User: A leucine juts from a helix of the target, one turn past a pair of glycines. The target is an Activator of Hsp90 ATPase homologue 1/2-like C-terminal domain-containing protein from Actinomycetes, and the binder is a 73-residue minibinder.

Target: MSPGNVDRVDQDAPQFGEDQRASHGSFALDVTFSAPPERVYAAFAEPELRVRWFRLPGESQTAEHELDFRVGGGETARNLFVSGDIQERLEYRSRFVDLVPARRLVYVYEAHVDGVRRWVSLVTIELTAQDGGTRLDWTEQYTYLVLSGDGMQDTAHLRGGTRLILNGLATVVDPERYRA

Starting binder: SLKELKFFIYFLIKMLQPFLKNLSDDEIKNQVKDFFEDSGSFNESSYKIAINALQKLFKDDDIDEKFIKFLKE

How does the binder meet that leucine?

Reply: Its helices 1 and 2 lie against the target helix bearing Leu164, while helix 4 reaches a nearby strand and loop. All structures and changes in binding here are computed, not measured. Each trial makes swaps in the parent, the best binder so far.

User: The first trial is Asp38Ala. In helix 2, Asp38 forms salt bridges with target Arg159 and Arg163. Does the binder become less sticky?

Reply: No, it is predicted to be far stickier, and this becomes the parent. Alanine keeps the backbone hydrogen bond to Arg159 and still rests on Arg163, while binder Phe35 gains target Gly161. Perhaps stripping water from the aspartate costs more than its salt bridges repay.

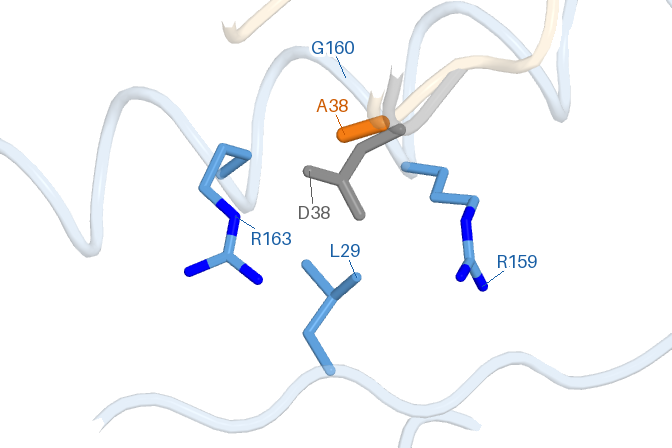
Asp38Ala near target Arg159, Gly160 and Arg163, with the old side chain gray, the new one orange and target residues blue. Throughout, dashed lines are the polar contacts of just the one model drawn; the discussion ignores those that don't recur across predictions.

User: Binder Glu4 touches target Gln153, and Gln31 lies on target Leu164 and hydrogen-bonds to Asn167. What does Glu4Lys+Gln31Leu do to binding?

Reply: Predicted binding becomes much weaker. Lys4 only grazes Gln153, and Leu31 keeps both neighbours but cannot hydrogen-bond. That missing bond may matter, though either swap could be responsible.

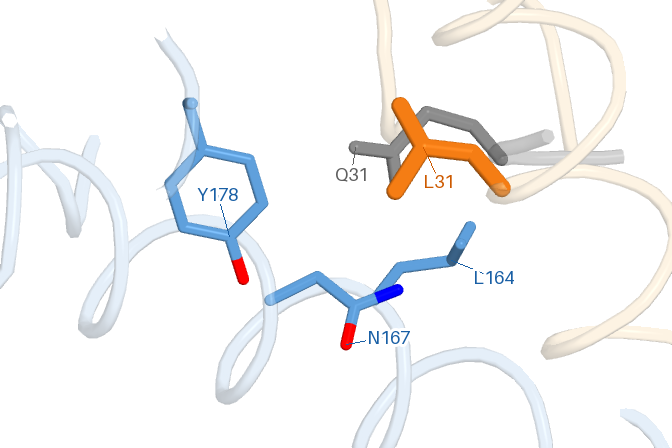
Gln31Leu beside target Leu164, Asn167 and Tyr178.

User: Asp34, in helix 2, also hydrogen-bonds to target Asn167. Is Asp34Trp harmful or helpful?

Reply: Very harmful in the prediction, which no longer places the binder reliably. A bulky indole probably fits poorly where a short carboxylate meets the asparagine.

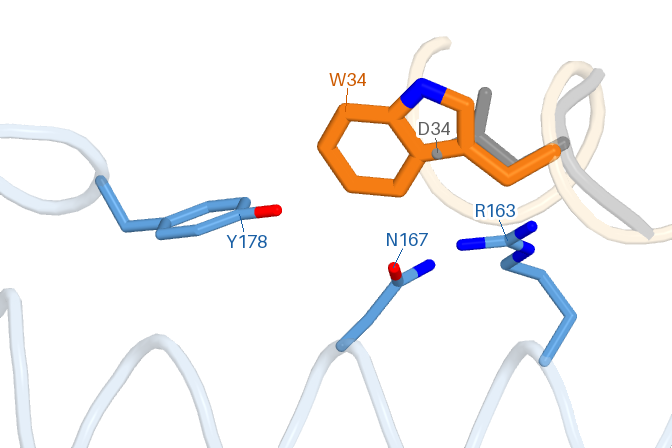
Asp34Trp with target Arg163, Asn167 and Tyr178.

User: Gln31Asn+Lys72Leu shortens the residue on target Leu164 and Asn167, and replaces a helix 4 lysine lying against target Ile86. Should it keep, gain or lose binding?

Reply: It is expected to gain binding, and both swaps enter the parent. Asn31 retains the Leu164 contact and the hydrogen bond to Asn167, and Leu72 stays on Ile86. Elsewhere, binder Ile63 reaches target Phe81. A less flexible amide and a greasier partner for isoleucine are both plausible benefits, but their shares are unknown.

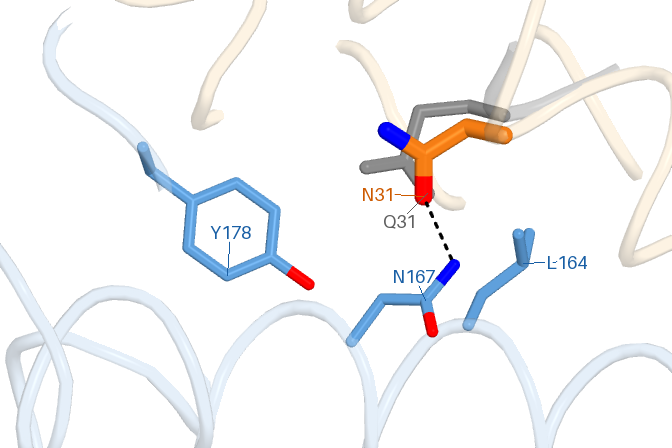
Gln31Asn near target Leu164, Asn167 and Tyr178.

User: Leu16, in helix 1, leans on target Leu164. Is the binder less sticky with Leu16Arg?

Reply: Yes, less sticky by prediction. Arg16 finds no lasting partner, and a new salt bridge between binder Asp34 and target Arg163 does not compensate. Leu164 seems to prefer a nonpolar neighbour here.

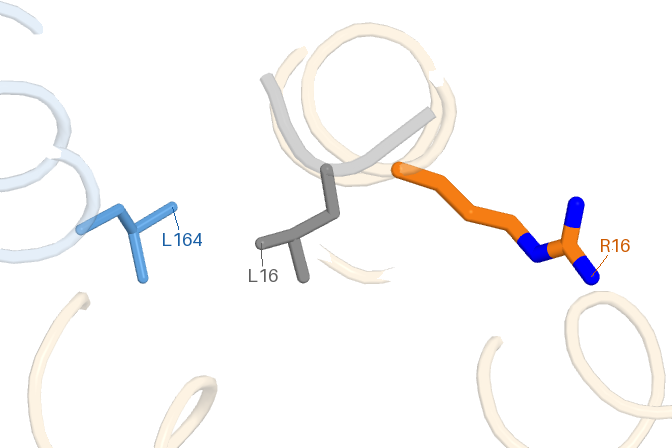
Leu16Arg and target Leu164.

User: Leu12 in helix 1 just brushes target Leu164, as the binder's loop residue Ser41 does target Ala156. What follows from Leu12Val+Ser41Tyr?

Reply: Modelled binding weakens. Tyr41 settles on target Gln153 and Ala156, but Val12 has no stable contact, and binder Phe11 leaves target Gly161. Added contact at the edge may not make up for looser packing along helix 1.

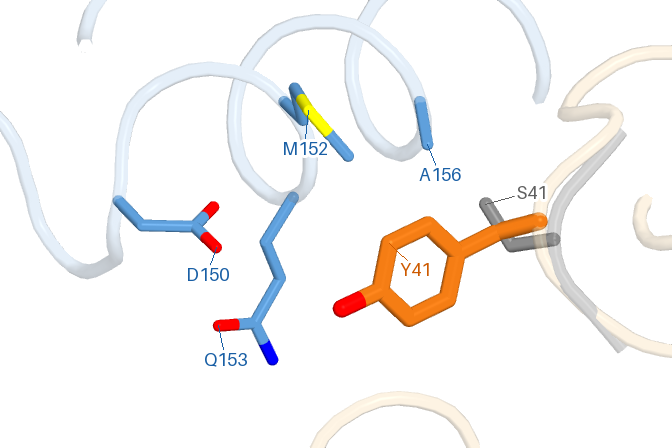
Ser41Tyr among target Asp150, Met152, Gln153 and Ala156.

User: Binder Tyr10 sits against target Phe81 and hydrogen-bonds to Glu88, while Phe11 covers target His157 and Gly161. Does Tyr10His+Phe11Tyr help or harm?

Reply: It is predicted to do great harm. Tyr11 keeps its packing and adds a hydrogen bond to the His157 backbone, but His10 loses hold of both partners. Histidine may be too short, or the new hydroxyl costly to bury.

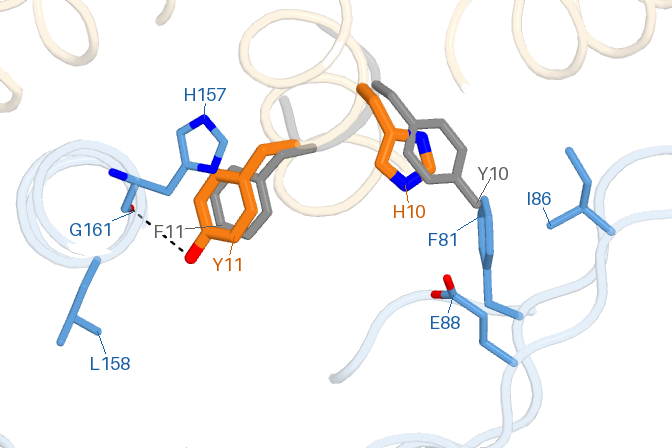
Tyr10His+Phe11Tyr with target Phe81, Glu88, His157 and Gly161.

User: Binder Lys14 runs along target Pro57 and Phe81 and forms a salt bridge with Glu88. Binder Ile68 contacts target Ser83 and Ile86. Is Lys14Ile+Ile68Gln expected to keep, gain or lose binding?

Reply: It is likely to lose binding. Ile14 retains Pro57 and Phe81 but gives up the salt bridge. Gln68 stays on Ile86, leaves Ser83 and hydrogen-bonds to the backbone of target Asp85. The lost charge pair is one suspect, as lysine offers both a greasy stem and a positive tip.

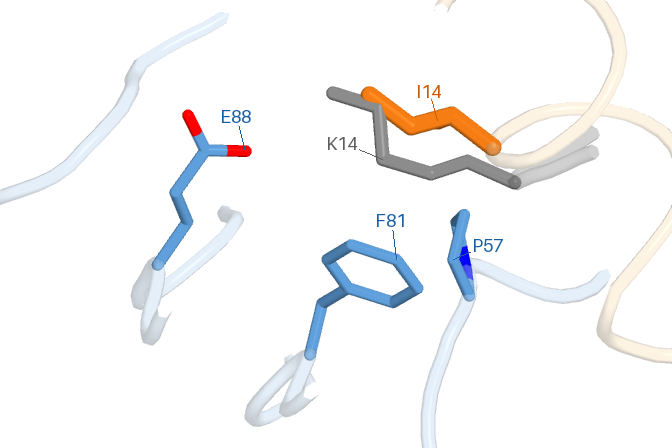
Lys14Ile beside target Pro57, Phe81 and Glu88.

User: Asp34Arg+Ala38Leu replaces the helix 2 residues that hydrogen-bond to target Asn167 and rest on Arg163. Is the binder less sticky?

Reply: Yes, far less in the model, with no dependable placement. Both side chains grow, and Arg34 brings positive charge toward the target's arginines. Crowding at 34 would fit the tryptophan result too, though Leu38 may contribute.

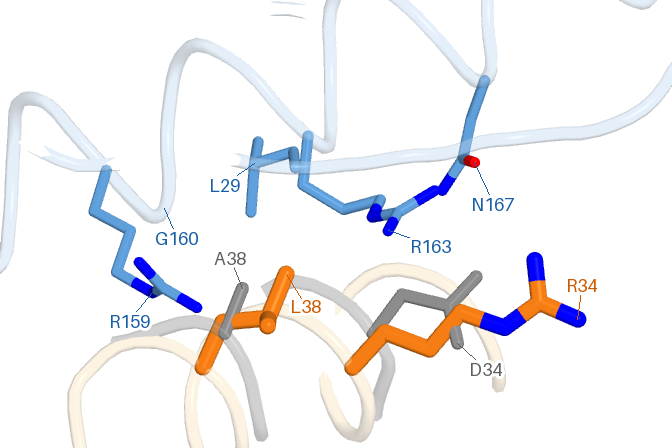
Asp34Arg+Ala38Leu near target Arg159, Gly160, Arg163 and Asn167.

User: Phe19, in a binder loop, lies on target Trp53 and Arg55. Binder Phe35 covers target Gly160, Gly161 and Leu164. What is the consequence of Phe19Lys+Phe35Ala?

Reply: Computed binding becomes much weaker, and the binder's position is uncertain. Glycines leave room for a ring to lie close to a helix, space that alanine probably cannot fill. Lys19 might also be repelled by Arg55.

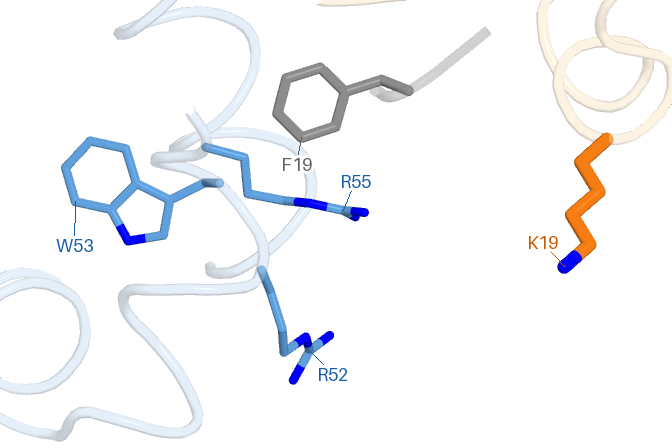
Phe19Lys by target Arg52, Trp53 and Arg55, with the variant laid onto the parent's pose.

User: Binder Asn31 touches target Leu164 and hydrogen-bonds to Asn167. Is Asn31Ala harmful or helpful?

Reply: Harmful, as predicted binding falls. Alanine loses the hydrogen bond and hardly reaches Leu164. This lone swap suggests the amide is useful, consistent with the earlier leucine variant.

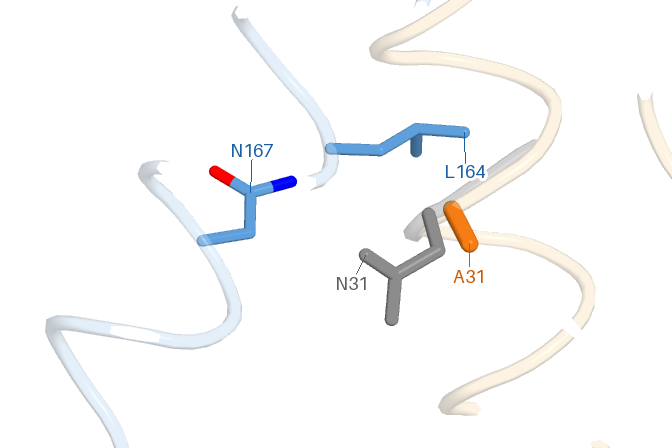
Asn31Ala with target Leu164 and Asn167.

User: Binder Gln17 hydrogen-bonds to the backbone of target Gly58, and Phe19 rests on target Trp53 and Arg55. Would Gln17Val+Phe19Glu keep, gain or lose binding?

Reply: It is expected to lose binding. Val17 makes no lasting contact, while Glu19 forms a salt bridge with Arg55 but abandons Trp53. The charge pair apparently cannot replace both a ring's packing and a hydrogen bond.

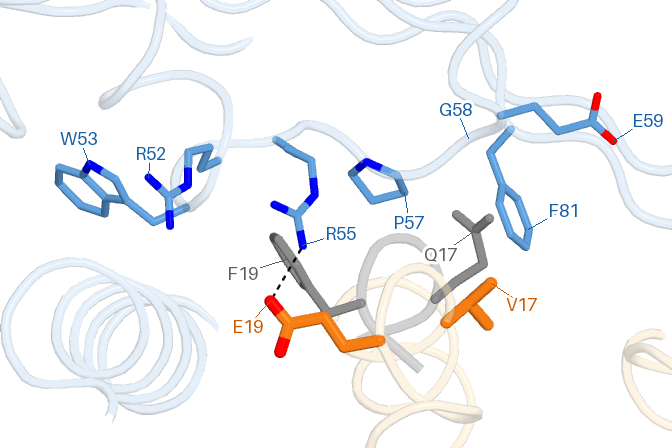
Gln17Val+Phe19Glu near target Trp53, Arg55, Pro57 and Gly58.

User: Glu4Lys+Phe35Asn alters the binder residue touching target Gln153 and the ring over target Gly160, Gly161 and Leu164. Does stickiness fall?

Reply: Yes, sharply in the prediction, and no trustworthy arrangement emerges. Both variants lacking Phe35 behave this way, suggesting that the glycine patch needs a broad nonpolar cover. However, each carries another swap, and Glu4Lys also appears in an earlier large loss.

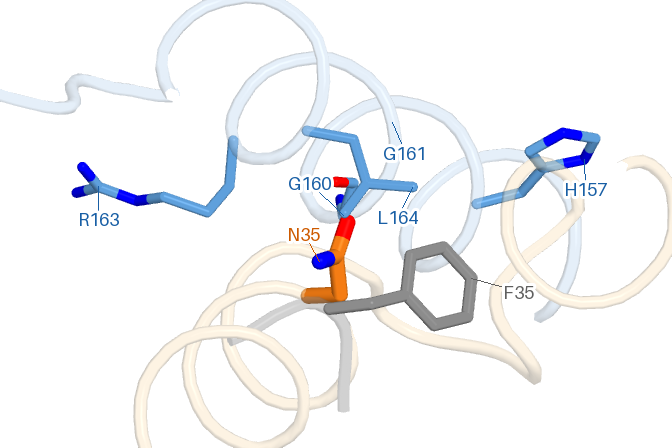
Phe35Asn by target Gly160, Gly161 and Leu164, with the variant laid onto the parent's pose.

User: In this parent, Phe7 of helix 1 only skims target Gln153 and His157, and Gln17 hydrogen-bonds to the target's Gly58 backbone. What effect does Phe7Ser+Gln17Ser have?

Reply: Predicted binding becomes stronger, so both swaps carry forward. Ser7 hydrogen-bonds to Gln153, and Ser17 preserves the Gly58 bond while touching target Phe81. Binder Glu65 also gains a hydrogen bond to the target's Asp85 backbone. Small hydroxyl side chains seem to suit these polar partners, though neither swap is tested alone.

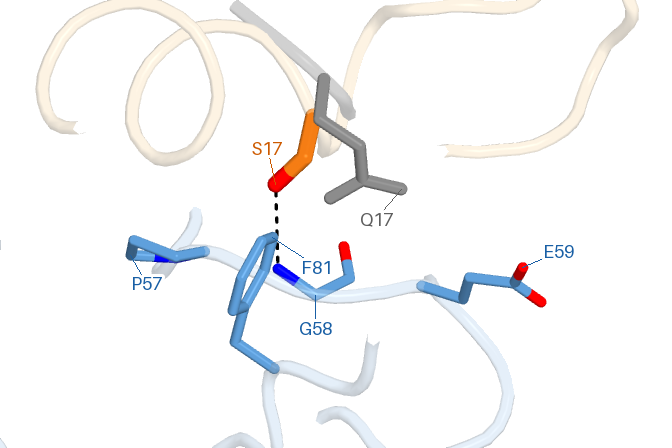
Gln17Ser beside target Pro57, Gly58 and Phe81.

User: Binder Tyr10 contacts target Phe81 and hydrogen-bonds to Glu88, and Ser39 in helix 2 touches target Ala156. Is Tyr10Phe+Ser39Met helpful or harmful?

Reply: Harmful, according to the model. Phe10 stays on Phe81 without the Glu88 bond, and Met39 touches Ala156, which binder Phe8 now leaves. The His10 variant also lacks that bond, hinting that the hydroxyl matters, but methionine's bulk could be to blame.

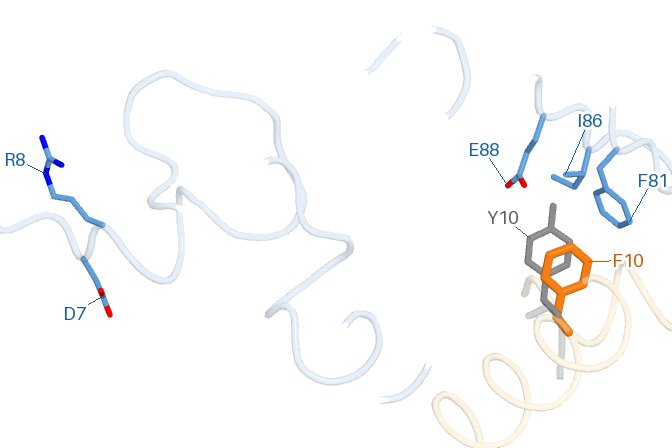
Tyr10Phe near target Phe81, Ile86 and Glu88.

User: Ser39Met+Asn43Ser changes the serine on target Ala156 and a binder loop residue with no regular target contact. Is binding likely to be kept, gained or lost?

Reply: A large loss is predicted. The binder shifts, neither new residue holds the target, and binder Tyr10 and Phe11 lose their links to target Glu88 and Gly161. Met39 is common to both recent losses and may crowd Ala156, but the contacts do not explain why this one is larger.

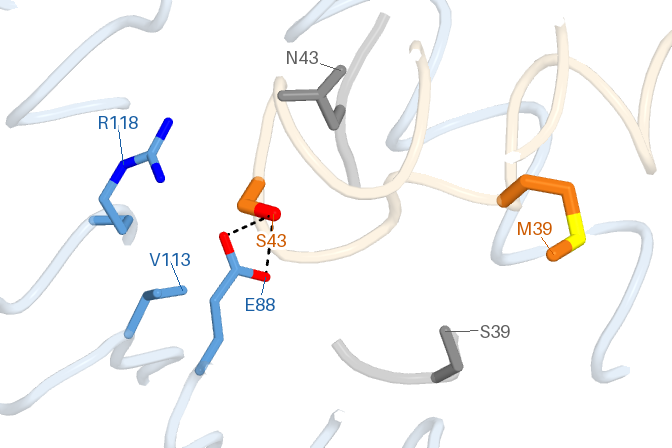
Ser39Met+Asn43Ser with target Glu88, Val113 and Arg118, the old binder laid onto the new pose.

User: Which design comes out best overall?

Reply: The one carrying Phe7Ser+Gln17Ser+Gln31Asn+Asp38Ala+Lys72Leu. It is predicted to bind far better than the start, with a confidently modelled interface.

Final binder: SLKELKSFIYFLIKMLSPFLKNLSDDEIKNNVKDFFEASGSFNESSYKIAINALQKLFKDDDIDEKFIKFLLE

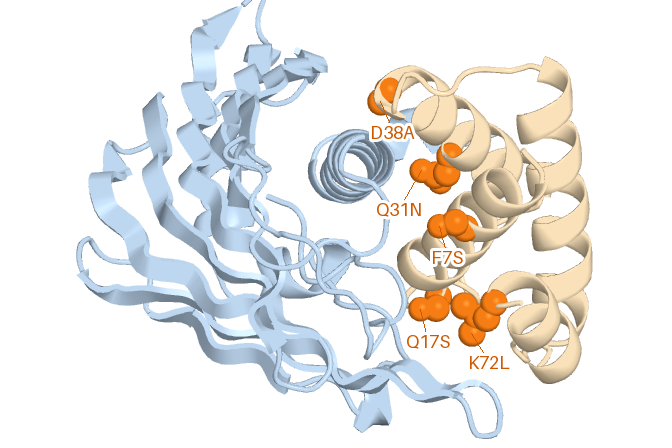
The whole final complex, with the target pale blue, the binder pale orange and side chains that differ from the start as orange spheres.

User: What does this target want from a binder?

Reply: The predictions favor nonpolar cover for the target helix around His157, Gly160, Gly161 and Leu164, supplied by binder Phe11, Met15, Leu16 and Phe35. Beside it, they favor short polar residues, binder Asn31 and Asp34, hydrogen-bonding to target Asn167. At binder position 38, alanine outdoes aspartate despite the nearby arginines.

The remaining preferences rest on paired swaps and are less certain. Binder Tyr10 and Lys14 combine packing on target Phe81 with polar links to Glu88, Phe19 covers target Trp53 and Arg55, and Ile68 and Leu72 meet target Ile86. Serines at binder positions 7 and 17 hydrogen-bond to target Gln153 and Gly58.

The predictions argue against bulk at binder position 34, arginine at 16 and loss of the amide at 31, and more tentatively against methionine at 39, lysine at 4 and removing the rings at 19 or 35. An extra salt bridge is no guarantee of better predicted binding here.